# A helical minibinder against a DUF4376 domain-containing protein

Target, a DUF4376 domain-containing protein from Bastillevirinae: MIFDNLPLYERELITRGFDKMIPDYQNSLMNAISRKTGMLLWQIRAEDILKYHKDLKISMHNEFCEIAIAGGFTATNGHRYRTNADDQTNFLGKMIFLLMKPETAEVGWKAEDVGDYVIHTKEEWLQVALEGFAHKEAQLTKFNEKTKTIRAATTHDQVVAVSWSGDGPHK

Starting binder, 73 residues: DFFPFFKNMESPREGLERVLELIEAQAADEGLSEEARETQRALRQLVLLSLKLEERQRRRRRLVFGDEEEEEQ

Here is the predicted structure of the unmutated complex.
């Protein structure tokens, strides 16, 4: 879920928490819970509202994680490399090529800071690939830790406090 | 995207598992140079890491899209 695409009452839930929202937004949220779960309004309990808050927050962190994985990384060789889904597939394809042609000495691969293909020794390229997977692992680990923190929350204020970047409840 | 090996696979995990099988089969080839064996060892590490990350990503997607609330962590 992208914050700027959320309805106003969900943005307020993310930034303030249920108890600090104005009654009109609280009512809108209760109706959203009812539509999602099939529960009647009088069946909705405090734990259902907190669960909705947690689920929305986790969905936002999923989007942040996807963006971070696909956002590229800077390798220790000083070059920047793309990591979108096609790039990840191409990394795997090159790994297969090297398996089939183990005598390969050099690998041409595009570096974003150069804007063109850069010649790598096989060993250098394998290190770049390792660092790309380490980048993905770091983001997935961060998502896991954030999710554990969100799930452990017992109040709306605790859910609001969880930040992906450290720069606020919606970042 | 251009490797025929992936055209016949239903998932990236299946493709990676087939690559690992190929690596293990090639490891028995006594005709490989030491350079080739070093490359195979490095590629084996990367394939194993990629399989680990594919499984973690699959668990994350299930968590977010509502299939499981208490997946392995």
């Amino acid at each position: 879920m992208i914050f700027d695409n959320l309805p106003l009452y969900e943005r307020e839930l993310i930034t303030r928490g249920f108890d600090k929202m104005i009654p009109d937004y609280q009512n809108s949220l209760m109706n959203a819970i009812s539509r999602k779960t099939g529960m009647l309004l009088w069946q909705i309990r405090a734990e259902d509202i907190l669960k909705y808050h947690k689920d929305l927050k986790i969905s936002m962190h999923n989007e942040f994680c996807e963006i971070a994985i696909a956002g590229g990384f800077t390798a220790t060789n000083g070059h920047r490399y793309r990591t979108n889904a096609d790039d990840q597939t191409n990394f795997l394809g090159k790994m297969i090529f090297l398996l089939m042609k183990p005598e390969t000495a050099e690998v041409g691969w595009k570096a974003e800071d150069v804007g063109d293909y850069v010649i790598h020794t096989k060993e250098e390229w394998l290190q770049v690939a390792l660092e790309g997977f380490a980048h993905k692992e770091a983001q997935l680990t961060k998502f896991n830790e954030k999710t554990k923190t969100i799930r452990a929350a017992t109040t709306h204020d605790q859910v609001v406090a969880v930040s992906w970047s450290g720069d606020g409840p919606h970042k | 995207d251009f490797f025929p090996f992936f055209k016949n696979m239903e998932s990236p995990r299946e493709g990676l598992e087939r690559v690992l099988e190929l690596i293990e089969a090639q490891a028995a080839d006594e005709g490989l140079s030491e350079e080739a064996r070093e490359t195979q060892r490095a590629l084996r590490q990367l394939v194993l890491l990629s399989l680990k990350l594919e499984e973690r990503q699959r668990r994350r997607r299930r968590l977010v899209f509502g299939d499981e609330e208490e997946e392995e962590q």

The site is mostly helical. Binder helices 1 and 2 lie on the target's L92, I96 and L99. The long helix 3 runs from the target's P102 and K122, past M95 and F133, to K136, E137, L140 and finally N62.

Every structure and binding outcome here comes from computation, and nothing has been measured. Each step mutates the reference, meaning the best design so far. Mutated positions are always the binder's, and the residues they contact are the target's.

## Helix 3 along F133 and K136

Step 1 is L to F at position 53 with Q to G at position 57. Modeling suggests that the binder loses much of its affinity. In the reference, L53 sits against the target's F133, K136, E137 and L140, while Q57 hydrogen-bonds to K136 and touches L140. The variant has no reliable placement. A ring may crowd the site and glycine may loosen the helix, but the two effects cannot be separated.

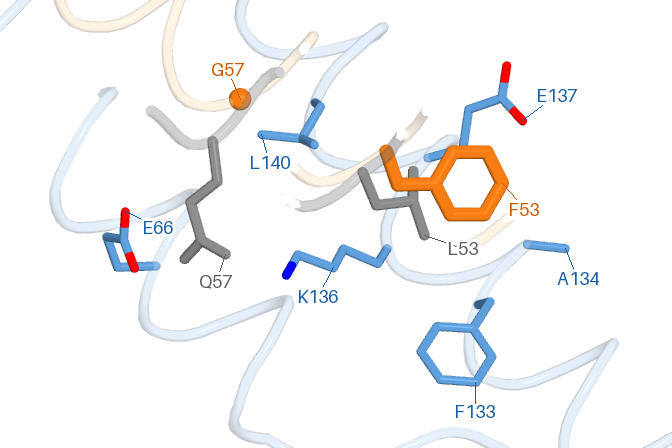
L to F at position 53 and Q to G at position 57 near the target's F133, K136, E137 and L140, with old side chains gray, new ones orange and target residues blue. Here and below, any dashes link polar atoms that lie close in one sampled model; the text follows the consensus of the predictions, so the two can differ.

Step 2 is L to I at position 49 with E to A at position 69. Were the binder to take these on, the predicted result would be essentially no change in binding. Isoleucine meets the target's F133 as leucine does, and position 69 has no stable contact either way. The starting design remains the reference.

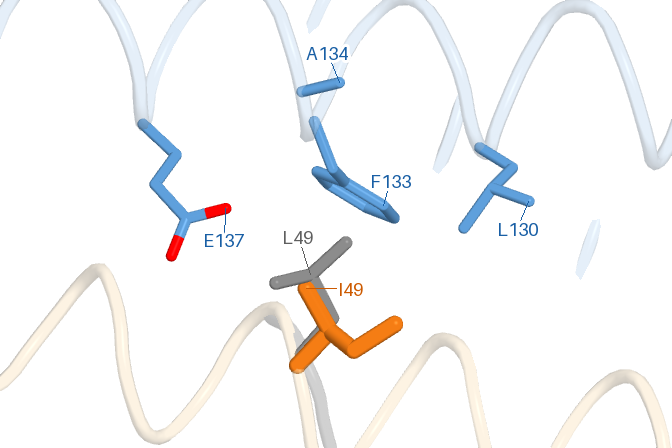
L to I at position 49, with the target's L130, F133, A134 and E137.

The short version for step 3, L to T at position 43 with L to V at position 53: worse predicted binding. Binder L43 normally nestles among the target's M95, L98, L99 and L126, and L53 reaches from F133 to L140. Both replacements are shorter and less suited to a helix, which may be why the variant cannot be placed with confidence.

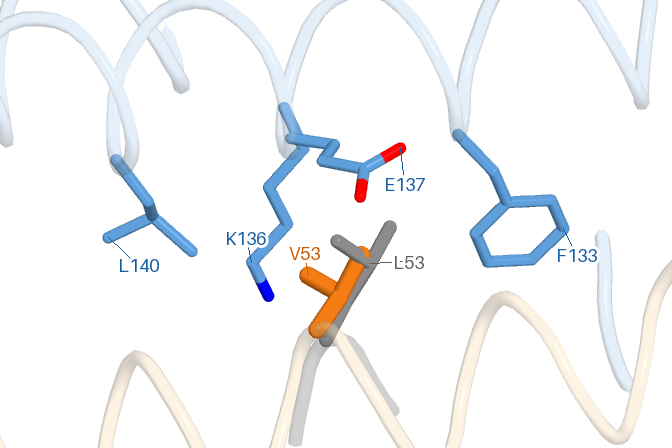
L to V at position 53, with the target's F133, K136, E137 and L140.

Step 4 is Q to E at position 57 with L to H at position 63. Modeling suggests that the binder retains its affinity. E57 trades a hydrogen bond to the target's K136 for a salt bridge but gives up L140, plausibly an even exchange. Position 63 only grazes the target's R151, before and after. Neither mutation is kept.

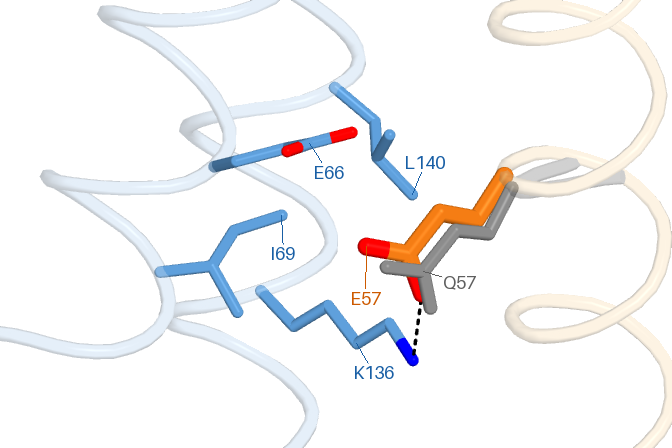
Q to E at position 57, with the target's E66, I69, K136 and L140.

## The P102 loop and the flanking contacts

Step 5 is Q to V at position 26 with A to V at position 36. With both in place, the expected result is a loss of binding. V26 hardly reaches the target's L99, which Q26 rests on. V36 still meets P102, but binder E35 and T39 lose their salt bridge and hydrogen bond to the target's K122. Extra bulk at position 36 may nudge this end of the helix away.

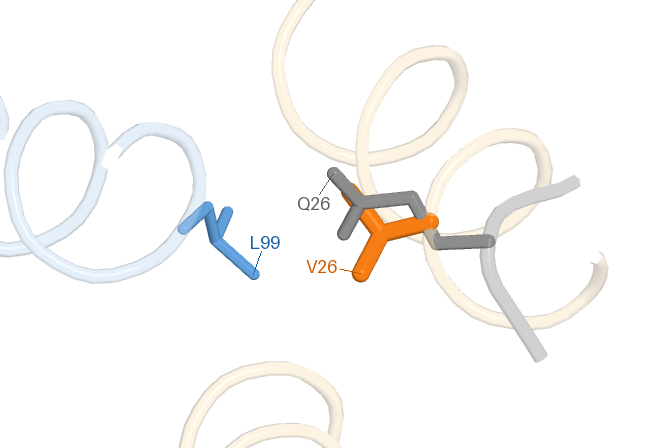
Q to V at position 26, beside the target's L99.

The short version for step 6, A to L at position 36 with R to N at position 56: binding is predicted to be much worse. No dependable pose emerges. Binder R56 normally pairs with the target's E137, lies along L140 and hydrogen-bonds to T141, a combination that short, neutral asparagine is unlikely to reproduce. Leucine may also be too large beside P102.

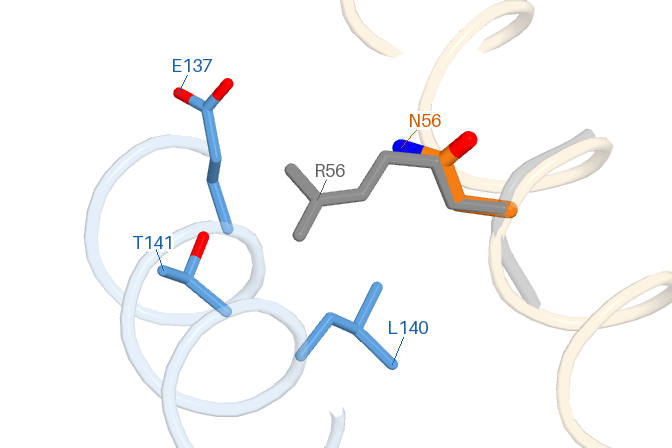
R to N at position 56, with the target's E137, L140 and T141.

Step 7 is F to Y at position 3 with E to S at position 54. Modeling suggests a large drop in affinity, and the variant's position on the target is uncertain. Binder F3 has no lasting contact, whereas E54 forms a salt bridge with the target's K136. Losing that charge pair is the more obvious explanation, though this step does not isolate it.

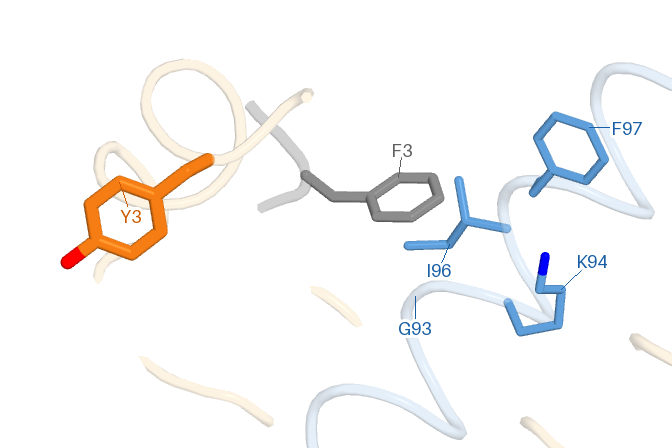
F to Y at position 3, laid onto the reference pose near the target's G93, K94, I96 and F97.

## The L140 patch and the tip of helix 3

Step 8 is K to R at position 52 with Q to M at position 57. Were the binder to adopt this pair, the predicted result would be an improvement in binding. R52 keeps the salt bridge to the target's E137. M57 gives up the hydrogen bond and lies against K136 and L140, while binder L53 loses touch with L140. Methionine may suit the greasy surface formed by a leucine and a lysine's carbon stem, but arginine could also contribute. This variant becomes the reference.

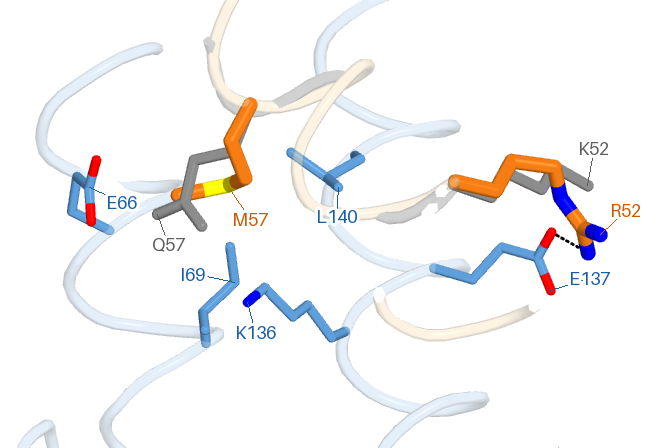
Q to M at position 57 and K to R at position 52, with the target's E66, I69, K136, E137 and L140.

The short version for step 9, M to R at position 57 with V to Y at position 64: binding is predicted to be much weaker. The variant finds no convincing pose. Arginine brings a positive charge next to the target's K136, and tyrosine needs far more room than the valine resting on N62. Either could be responsible.

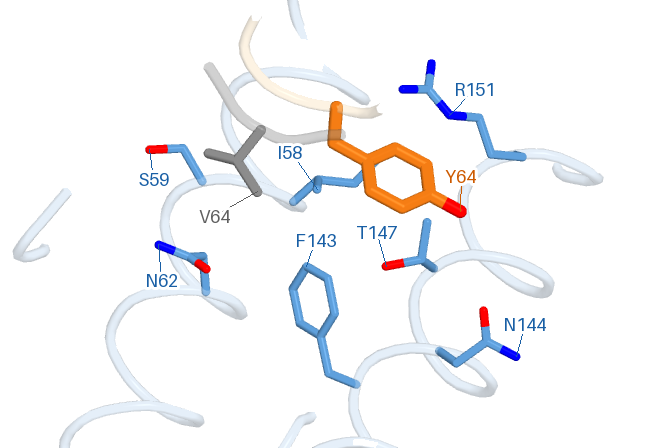
V to Y at position 64, near the target's S59, N62, F143 and T147.

## The hydrophobic face around I96 and F133

Step 10 is F to L at position 2 with S to G at position 50. Modeling suggests that the binder gains a great deal of affinity. Position 2 moves from the target's F97 onto G93 and I96, and G50 only brushes F133, where serine sat against it. Binder L22 gains the target's I96, T39 shifts its packing from K122 to L98, and V64 gains S59, while R52 loses its salt bridge to E137.

Such scattered changes suggest that smaller side chains let the whole binder settle differently, though neither mutation can be credited alone. Both are carried into the new reference.

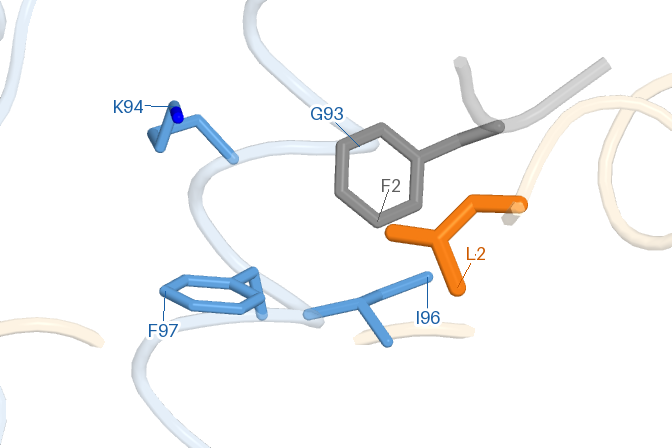
F to L at position 2, with the target's G93, K94, I96 and F97.

Step 11 is V to L at position 19 with Q to V at position 40. Taking these on is expected to cost much of the binding. Binder V19 rests on the target's I96, and Q40 only skims L99. A longer side chain at position 19 might prop the helix off the surface, but the variant has no trustworthy pose to confirm it.

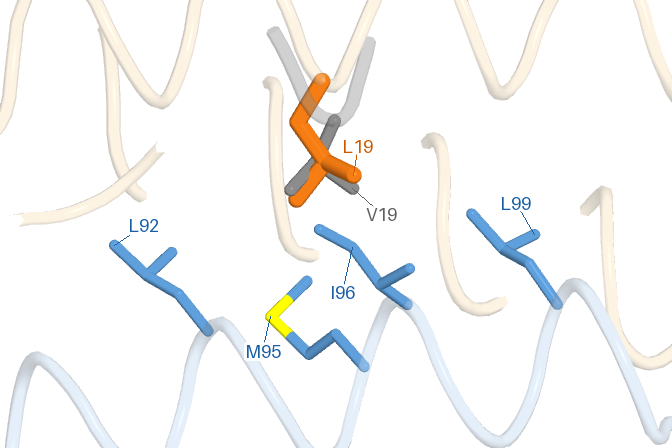
V to L at position 19, laid onto the reference pose near the target's L92, M95, I96 and L99.

The short version for step 12, T to V at position 39 with L to H at position 43: far worse predicted binding. The complex is no longer well defined. Valine lacks the hydroxyl that bonds to the target's K122, and histidine puts a polar ring among M95, L98, L99 and L126. As in step 3, a loss accompanies a more polar position 43, though again with a second mutation.

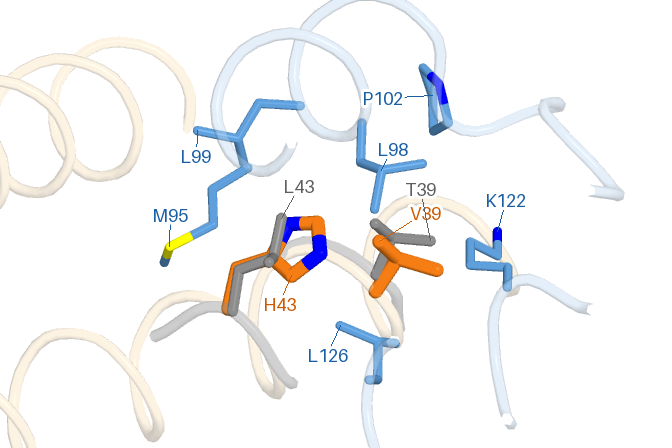
L to H at position 43 and T to V at position 39, laid onto the reference pose near the target's M95, L98, L99, K122 and L126.

Step 13 is F to Y at position 3 with L to I at position 49. Modeling suggests that affinity holds about level, so the reference stands. Y3 makes no steady contact, and I49 stays on the target's F133. Tyrosine being tolerated here points to position 54 as the trouble in step 7, although the reference has since changed.

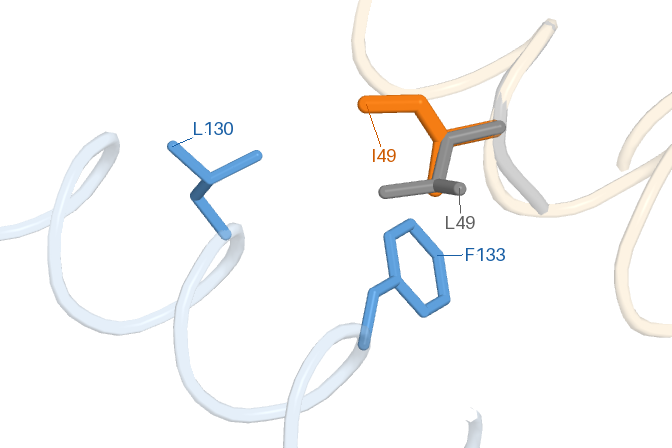
L to I at position 49, with the target's L130 and F133.

Step 14 is G to F at position 15 with Q to W at position 26. Were the binder to carry both, the predicted result would be a large loss of binding. F15 reaches the target's L92 and I96, where glycine just grazed L92. W26 covers L99 and M100 but drops the hydrogen bond that Q26 now makes to the L99 backbone. Binder R52 regains E137, yet L22, T39 and V47 lose the target's I96, L98 and M95, respectively. The rings may act as wedges, adding local contact at the expense of the overall fit.

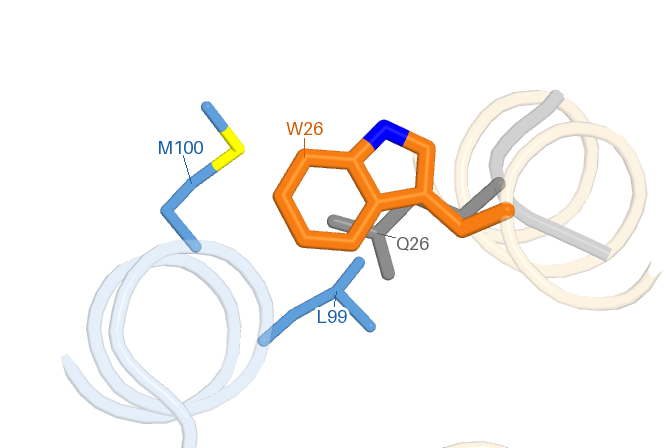
Q to W at position 26, with the target's L99 and M100.

The short version for step 15, L to F at position 22 with L to T at position 46: binding is expected to weaken. F22 extends from the target's I96 to L99 and M100, while T46 keeps L130 and F133 but loses A129. Binder L16 picks up F133, but L43 loses L98 and V47 loses M95. Again, added contact on helix 2 seems not to repay looser packing under helix 3.

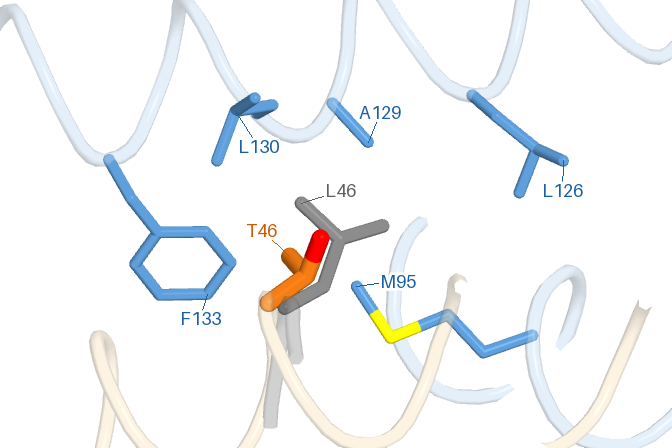
L to T at position 46, with the target's M95, L126, A129, L130 and F133.

## The E66 and G93 edges of the site

Step 16 is A to Y at position 36 with R to S at position 60. Modeling suggests that affinity falls sharply, and no clear pose remains. In the reference, binder R60 forms a salt bridge with the target's E66, hydrogen-bonds to N62 and lies against C65, L140 and F143. Serine has neither the reach nor the charge for this. Tyrosine also puts a large ring beside P102, so the cause may be shared.

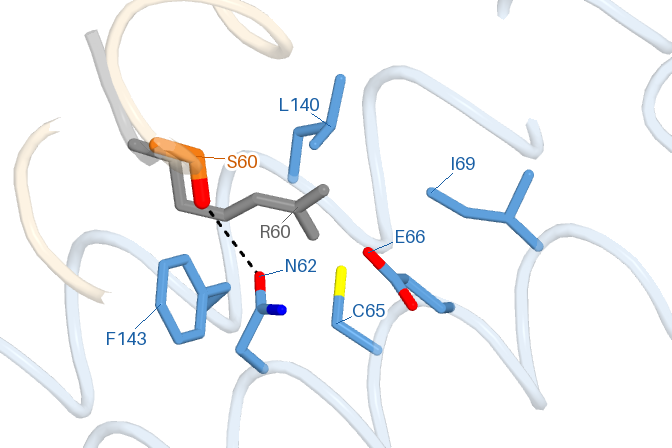
R to S at position 60, with the target's N62, C65, E66, L140 and F143.

Step 17 is V to L at position 19 with R to Y at position 60. If the binder took these on, a large loss of binding would be expected. The variant cannot be located reliably on the target. Tyrosine offers bulk but no positive charge for the target's E66. Leucine at position 19, over I96, also features in the loss at step 11, so the arginine's share is unclear.

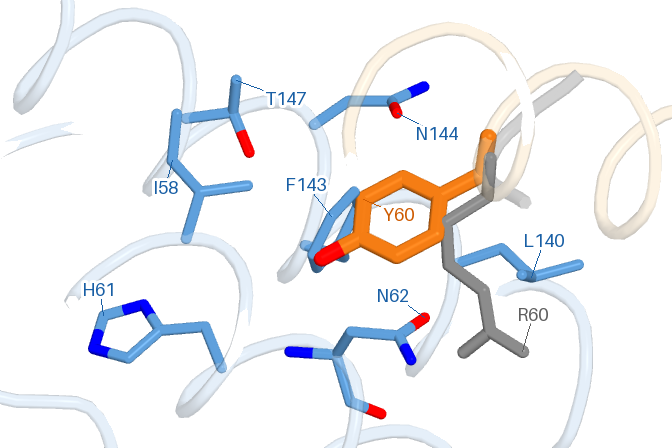
R to Y at position 60, laid onto the reference pose near the target's N62, L140, F143 and N144.

The short version for step 18, L to A at position 2 with F to L at position 6: essentially no change in predicted binding. A2 lets go of the target's G93 and I96, and L6 keeps L92 and I96 but not G93. Binder E35 and T39 gain contact with the target's E103 and P102, which may compensate. Leucine at position 2 thus seems dispensable here, hinting that step 10 owes more to removing the phenylalanine or to G50. The reference is unchanged.

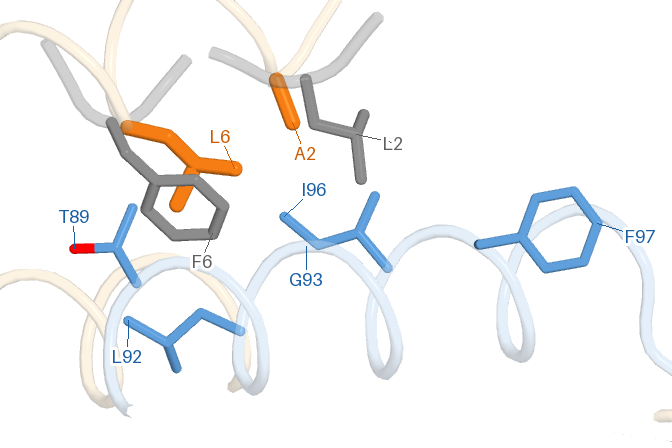
F to L at position 6 and L to A at position 2, with the target's T89, L92, G93, I96 and F97.

## The interface as a whole

The best design is the one from step 10. It carries F to L at position 2, S to G at position 50, K to R at position 52 and Q to M at position 57. It has a confidently modeled interface and is predicted to bind far better than the start.

Final binder: DLFPFFKNMESPREGLERVLELIEAQAADEGLSEEARETQRALRQLVLLGLRLEERMRRRRRLVFGDEEEEEQ

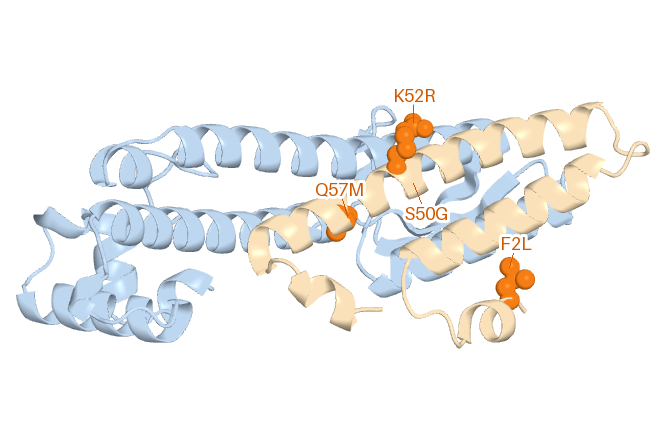
The final complex, with the target pale blue, the binder pale orange and the side chains that differ from the start as orange spheres.

Because the mutations come in pairs, preferences at single positions are inferences. The predictions favor a close-fitting aliphatic core: binder L43, L46, V47 and L53 on the target surface from M95 to F133, with V19 and L22 on I96. They favor small residues at binder position 36, against the target's P102, and at position 50, beside F133. Methionine appears to suit position 57, where the final model has it against the target's I69, K136 and L140.

Around that core, the predictions favor keeping the polar partners: binder R60 with the target's E66 and N62, R56 with E137 and T141, E54 with K136, E35 and T39 with K122, and Q26 with the L99 backbone. Binder positions 3, 49, 63 and 69 tolerate the substitutions tried, as do smaller hydrophobic residues at 2 and 6.

The predictions argue against new aromatic bulk on the binding face of helices 2 and 3, polar residues at positions 43 and 46, and removal of the charges at positions 54, 56 and 60.